A glutamate exposed on a helix sat at the centre of the site studied here, with other charged residues along the same helix and a hydrophobic patch beside it. The target was a colicin D domain-containing protein from Enterobacterales, possibly a single domain of it, and the binder was a nanobody. All structures and binding changes described here were computational predictions rather than experimental observations.

Target sequence: VIFVISDTKKNRETLTKFRDAIEEHLSDKDTVEKGTYRREKGSKVYFNPNTMNVVIIKSNGEFLSGWKINPDADNGRIYLETGEL

Starting nanobody sequence: EVQLVESGGGLVEAGGSLRLSCVASGLDFDERAMAWFRQVPGQEREFVSHILPSGKKTYYADSVKGRFTISRDNAKNAMYLQMNELKPDDTAVYYCAARSGFGLRITYPENYAFWGQGTQVTVSS

Co-folded model of the target and the binder:
């Protein structure tokens, strides 16, 4: 799953691909709710152990952020061990 | 105002085919994953199929895999369900549904905010 950060260009095709990636992550049978995200109260953290991707969804259902967890980095290891983001 | 309108239901003999349509208005259709559910009176709504916003990936309940095909045409704000090799057990009211936000468990009706009125499919033996 690839997440594009650029917001400077509005494009329906790009937005559709972005929404597809989020939905594909969330629809994967191996994706689980795991851990917490301290910077956004009420958010949900959805992690896929096969892709190592995490997606954060706000309590209102909006996408907040997503990235690939790096198990070799301290913050990635802490998340995998404790769920803390 | 969001509206989802199903059509294409009817009476068909077992082994036959039907094609359902769902036309949407009042929402950004190409931004949303869409689904079909069905319901028999006295039972909970049952997941049938789900399709990503682009249409590139589709998901099916085991009971319909290989027989039903979901598709969408974002230029027409429409979603379709091609139903082949119909069985009496497929008799139900079929509903189209649209997601309001992102969430886990595509098979759960509570994760869809917008629903059509339903179209009756009746399969006779």
């Amino acid at each position: 799953v690839i997440f594009v950060i650029s917001d400077t260009k509005k494009n329906r095709e790009t937005l559709t691909k972005f929404r597809d990636a989020i939905e594909e992550h969330l629809s994967d049978k191996d994706t689980v709710e795991k851990g917490t995200y301290r910077r956004e109260k009420g958010s949900k953290v959805y992690f896929n152990p096969n892709t190592m991707n995490v997606v954060i969804i706000k309590s209102n259902g909006e996408f907040l952020s997503g990235w690939k967890i790096n198990p070799d980095a301290d913050n990635g290891r802490i998340y995998l061990e404790t769920g803390e983001l | 105002e969001v509206q989802l309108v199903e059509s294409g239901g009817g009476l068909v003999e077992a082994g036959g085919s039907l094609r359902l349509s769902c036309v949407a208005s009042g929402l950004d259709f190409d931004e949303r994953a869409m689904a079909w559910f069905r319901q028999v009176p006295g039972q909970e709504r049952e997941f049938v199929s789900h399709i990503l916003p682009s249409g590139k990936k589709t998901y099916y309940a085991d009971s319909v895999k290989g027989r039903f095909t979901i598709s969408r045409d974002n230029a027409k704000n429409a979603m379709y369900l091609q139903m082949n090799e119909l069985k009496p057990d497929d008799t139900a009211v079929y509903y189209c549904a649209a997601r309001s936000g992102f969430g886990l468990r595509i098979t759960y009706p509570e994760n869809y905010a917008f629903w059509g009125q339903g179209t009756q499919v009746t399969v006779s033996s």

Residues were numbered sequentially along each chain, not by an antibody scheme. The central glutamate, the target's E23, paired with the binder's R99 and lay against its A33. The binder's CDR2 covered the target's D20, E23 and E24, while its CDR3 reached the patch around the target's I22, L26, I57 and F63. Each variant was made from the best design so far, the current lead, and compared with it.

The CDR2 swap L52->R appeared to impair predicted binding. Leucine had rested against the target's D20 and E23, whereas the arginine variant could not be placed reliably. Despite the acidic surroundings, the position may have needed a nonpolar surface more than a positive charge. The starting design remained the lead.

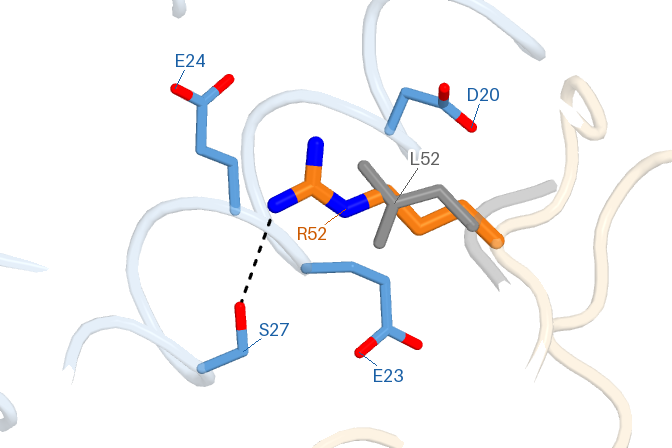
The binder's L52->R near the target's D20, E23, E24 and S27, with the old side chain gray, the new one orange and target residues blue. In every panel, a dashed line is a polar contact in that particular model; the text follows the consensus of the predictions, so the two can differ.

L52->F, together with G103->R in CDR3, seemed to help binding in the model. The phenylalanine extended leucine's contacts to the target's E24, plausibly by lying across the aliphatic parts of the acidic side chains. Glycine had only grazed the target's L26, and arginine also brushed N60 and G61. The binder's H50 and Y59 gained hydrogen bonds to the target's E23 and S27, respectively, and its F102 exchanged contact with E23 for R19. Both swaps were carried forward, their shares of the gain unresolved.

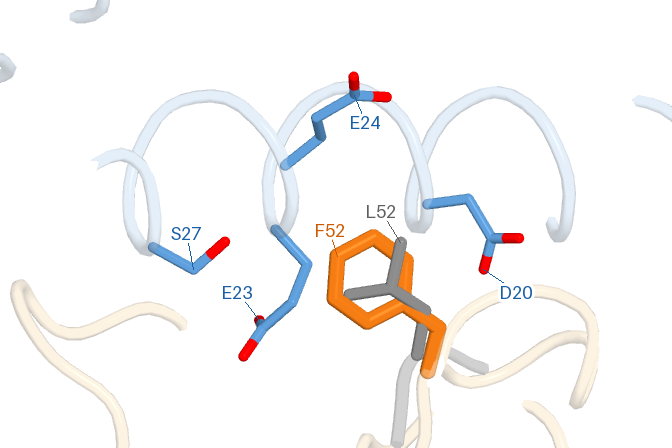
The binder's L52->F beside the target's D20, E23, E24 and S27.

With Y59->R in CDR2, the predicted interaction was reinforced. Tyrosine had leaned on the target's S27 and hydrogen-bonded to it, while arginine scarcely reached it. The binder's H50 settled against the target's E23, and its P53 against R19. The local contacts did not explain the gain, although longer-range attraction to the acidic helix may have contributed. R59 was kept.

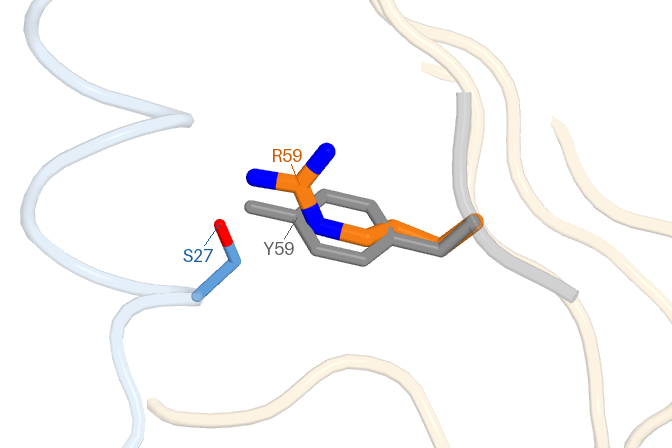
The binder's Y59->R beside the target's S27.

The variant combining F52->Y and F102->I was predicted to be a much weaker binder than the current lead, and it had no dependable pose. The binder's F102 had contacted the target's R19, I22, L26, I57 and F63, with a backbone hydrogen bond to G61. A shorter, branched isoleucine might have filled that patch poorly, but this variant alone could not separate the swaps.

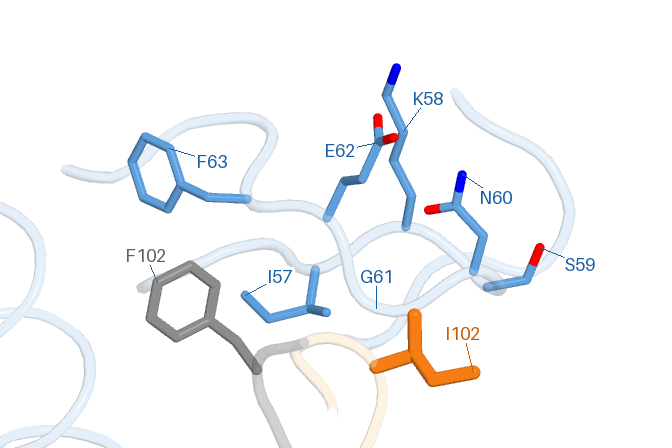
The binder's F102->I, superposed on the earlier design's pose, near the target's I57, G61 and F63.

With F52->K, R103->N and R105->Y, computed engagement with the target faded sharply. No trustworthy complex emerged. Besides removing the ring at 52, the swaps replaced the binder's R105, which had hydrogen-bonded to the backbone of the target's L26, D28 and T31. Tyrosine could not reproduce arginine's array of hydrogen-bond donors, though any of the swaps might have been responsible.

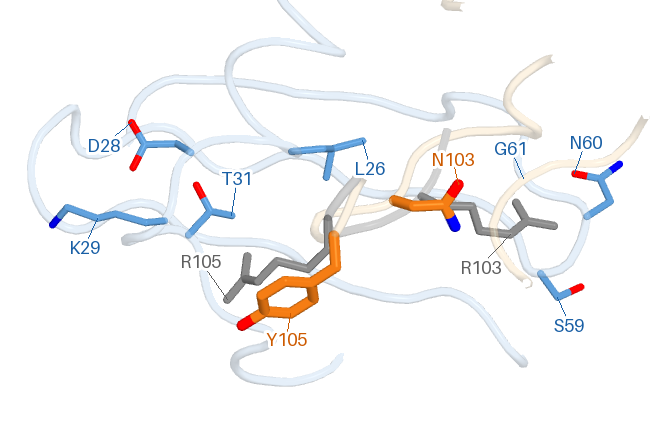
The binder's R105->Y and R103->N, superposed on the earlier design's pose, near the target's L26, D28, T31, N60 and G61.

F52->W was predicted to be a large setback. Tryptophan lay against the same target residues, D20, E23 and E24, but the binder's K57 lost its packing against E24. The larger ring may have crowded its neighbour, although that small change hardly accounted for so large a loss.

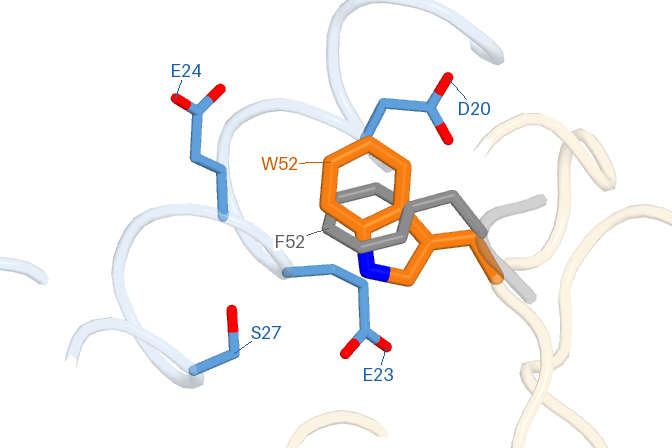
The binder's F52->W beside the target's D20, E23, E24 and S27.

F52->Y on its own appeared to weaken predicted binding. Tyrosine preserved phenylalanine's contacts and added a hydrogen bond to the target's E24, which perhaps did not repay the cost of taking the hydroxyl out of water. Because this loss was milder than that of the earlier pair, F102->I had probably done additional harm there.

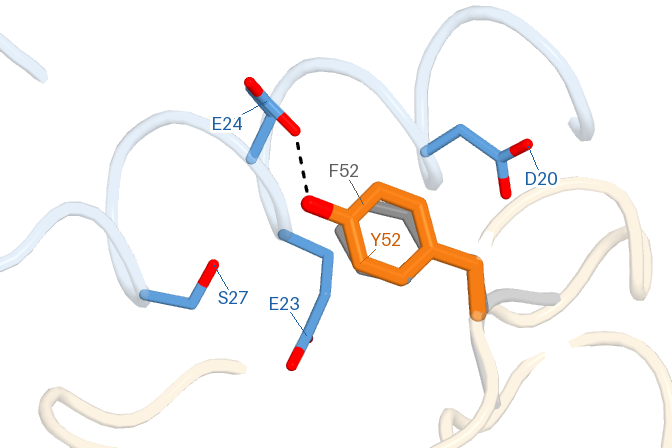
The binder's F52->Y beside the target's D20, E23, E24 and S27.

The CDR2 swap P53->A seemed to benefit modelled binding. Proline had pressed against the target's R19, D20 and E23, and alanine traded that packing for a backbone hydrogen bond to D20. Proline has no amide hydrogen, so its removal may have let the loop present another donor to the carboxylate. A53 joined the current lead.

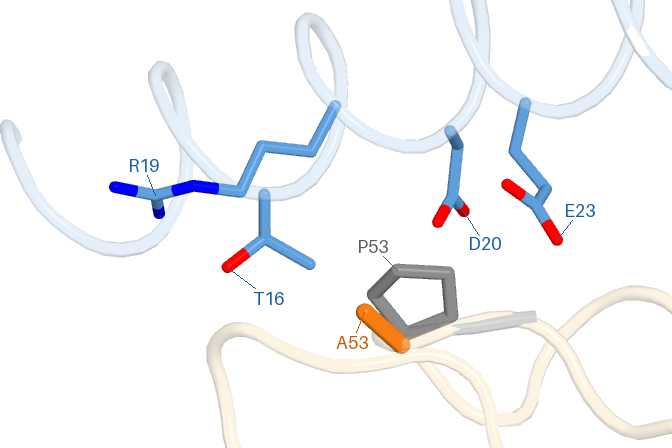
The binder's P53->A beside the target's T16, R19, D20 and E23.

Owing to F52->D and F102->W together, the predicted interaction was severely undermined, and the binder's position became uncertain. Aspartate would have put a negative charge among the target's D20, E23 and E24, while tryptophan may have been too bulky for the hydrophobic patch. Neither explanation was tested separately.

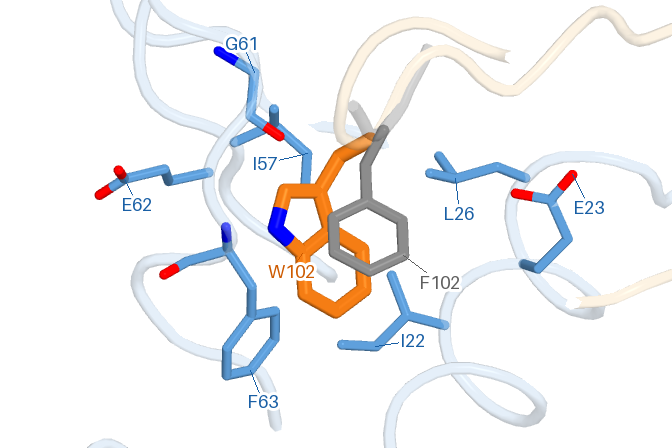
The binder's F102->W, superposed on the earlier design's pose, near the target's I22, L26, I57 and F63.

As a variant of the current lead, F52->S was a far weaker binder in the model. Serine formed a hydrogen bond to the target's D20 but gave up the ring's packing across D20, E23 and E24. As with tyrosine, a new hydrogen bond brought no net benefit, suggesting that nonpolar fit mattered more here.

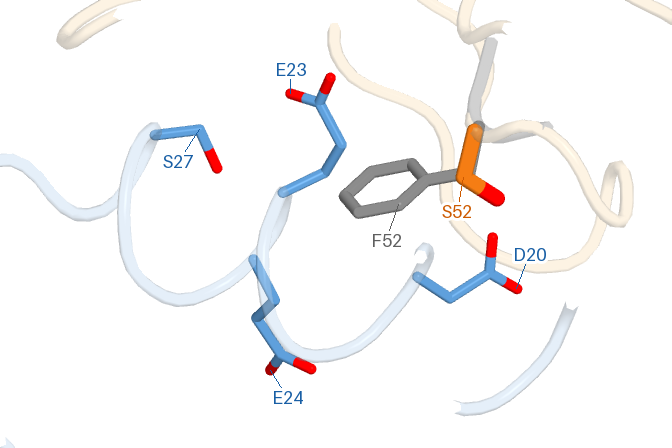
The binder's F52->S beside the target's D20, E23, E24 and S27.

The predicted engagement of the variant carrying F52->A and R59->F fell steeply. It yielded no credible binding geometry. Alanine removed the ring from the target's helix, and phenylalanine removed a positive charge near the target's E24 and S27. The serine result made the lost ring a plausible cause, without clearing the other swap.

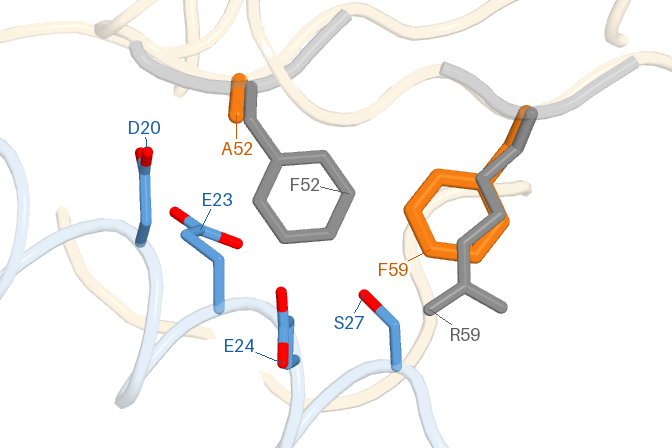
The binder's F52->A and R59->F near the target's D20, E23, E24 and S27.

S54->Y with R105->Y was, by prediction, a major step backward. The complex could not be modelled with confidence. The binder's S54 had hydrogen-bonded to the target's D20 through backbone and side chain, and its R105 had held the loop following the helix, so polar anchors in both CDR2 and CDR3 were altered at once.

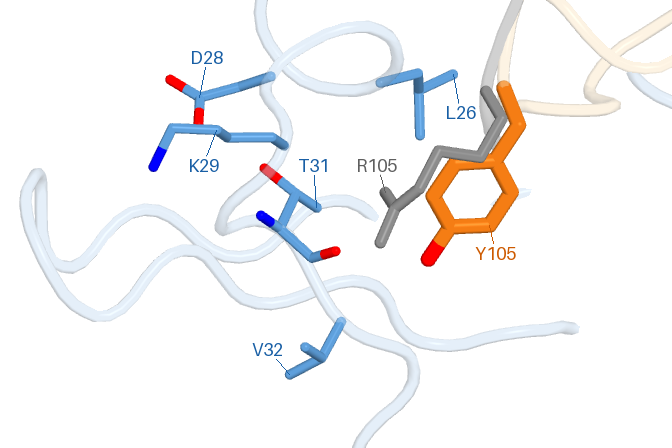
The binder's R105->Y, superposed on the earlier design's pose, near the target's L26, D28, K29 and T31.

S54->Y alone appeared to impair predicted binding greatly. It too left the pose unresolved, so the preceding loss could be explained without R105->Y. Serine's short side chain had held a hydroxyl close to the target's D20, and tyrosine was probably too long and bulky to do the same.

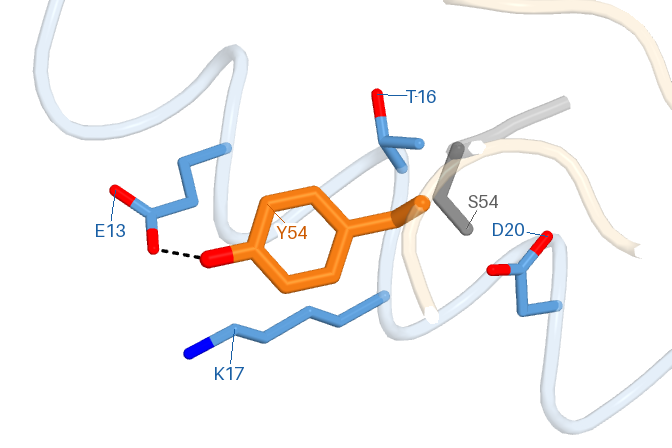
The binder's S54->Y near the target's E13, T16, K17 and D20.

The combination of E31->M in CDR1, R103->E and R105->Y seemed to hurt computed binding badly. Methionine spread over the target's R12, L15, T16 and R19, and backbone hydrogen bonds formed from the binder's M31 to R19 and its D30 to T16. However, the salt bridge to R19 disappeared, and the binder's E103 and Y105 merely skimmed the target's L26, with R105's hydrogen bonds gone. The added contacts apparently could not offset these losses, which no single swap could be blamed for.

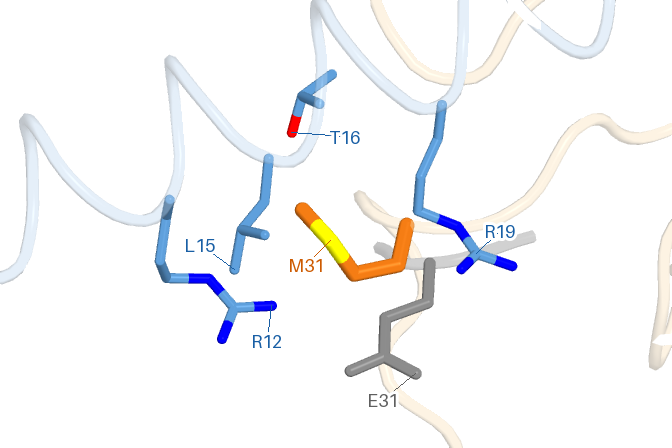
The binder's E31->M beside the target's R12, L15, T16 and R19.

Through K56->E, F102->Y and A113->G together, the predicted interaction was strengthened. The binder's Y102 retained the hydrophobic patch and the backbone bond to the target's G61, but no longer packed against R19. Position 113 in CDR3 made no persistent contact before or after. In CDR2, glutamate replaced a lysine that had no steady partner and brought a like charge near the target's D20. These contacts offered no clear reason for the gain, and all three swaps entered the current lead.

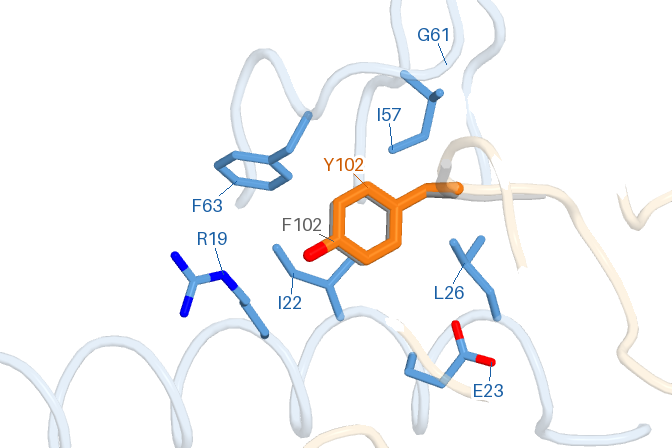
The binder's F102->Y near the target's R19, I22, L26, I57, G61 and F63.

The reversion R103->G was predicted to bind far more weakly than the current lead. Arginine's light contacts with the target's N60 and G61 vanished, and the binder's R105 lost its hydrogen bonds to the backbone of the target's D28 and K29. A new bond from the binder's R59 to the target's S27 did not compensate. Glycine may have loosened CDR3, which suggested that R103 had contributed to the earlier gain by steadying the loop.

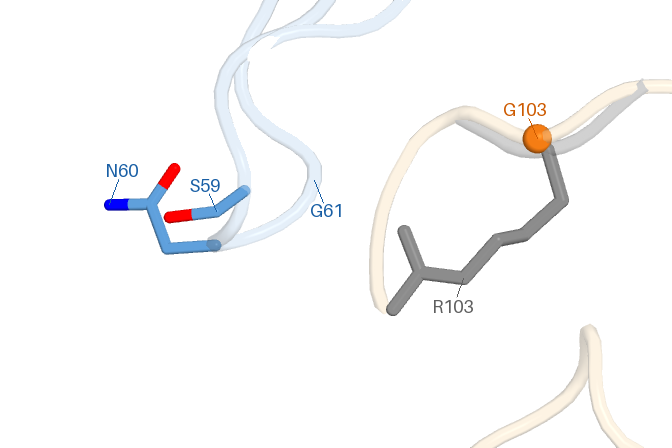
The binder's R103->G near the target's S59, N60 and G61.

With A53->P, S54->T and Y102->F, modelled engagement with the target declined. The binder's A53 had by then only brushed the target's D20, and proline restored packing on R19 and D20. Threonine kept serine's hydrogen bonds while also touching the target's T16 and K17, and phenylalanine regained R19. The extra contacts left the loss unexplained, though the return of proline agreed with the earlier preference for alanine. The current lead was retained.

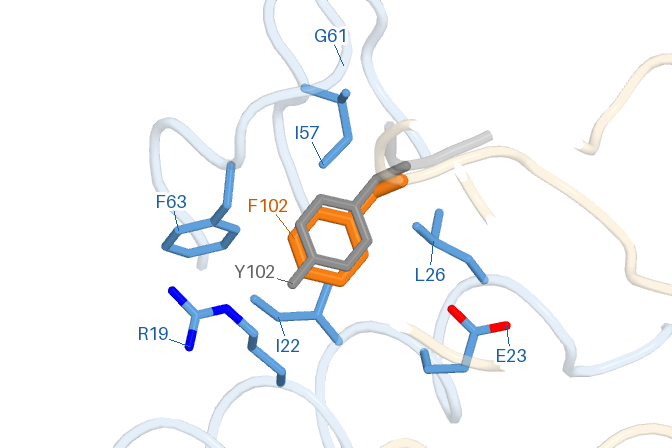
The binder's Y102->F near the target's R19, I22, L26, I57, G61 and F63.

The best design overall carried L52->F, P53->A, K56->E, Y59->R, F102->Y, G103->R and A113->G. It was predicted to bind far better than the starting nanobody, with a confidently modelled interface.

Final nanobody sequence: EVQLVESGGGLVEAGGSLRLSCVASGLDFDERAMAWFRQVPGQEREFVSHIFASGEKTRYADSVKGRFTISRDNAKNAMYLQMNELKPDDTAVYYCAARSGYRLRITYPENYGFWGQGTQVTVSS

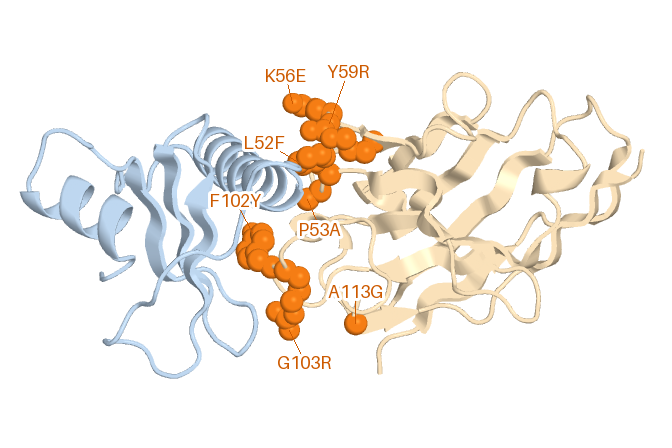
The final complex, with the target pale blue, the binder pale orange and side chains that differed from the start shown as orange spheres.

Against the target's acidic helix, the predictions favored phenylalanine at binder position 52, alanine over proline at 53, a small hydroxyl at 54 for the target's D20, and arginine over tyrosine at 59. The hydrophobic patch appeared to suit tyrosine or phenylalanine at 102, with arginine at 103 supporting the loop. The favored design also kept contacts never tested singly: the binder's E31, K57 and R99 paired with the target's R19, E24 and E23, respectively, its H50 bonded to E23, its L104 and I106 packed around the end of the helix, and its R105 held the backbone of the following loop. The predictions argued against charged, small, hydroxyl-bearing or oversized side chains at 52, a bulky ring at 54 and glycine at 103. Less certainly, since these swaps came only in combinations, they disfavored isoleucine or tryptophan at 102 and tyrosine at 105.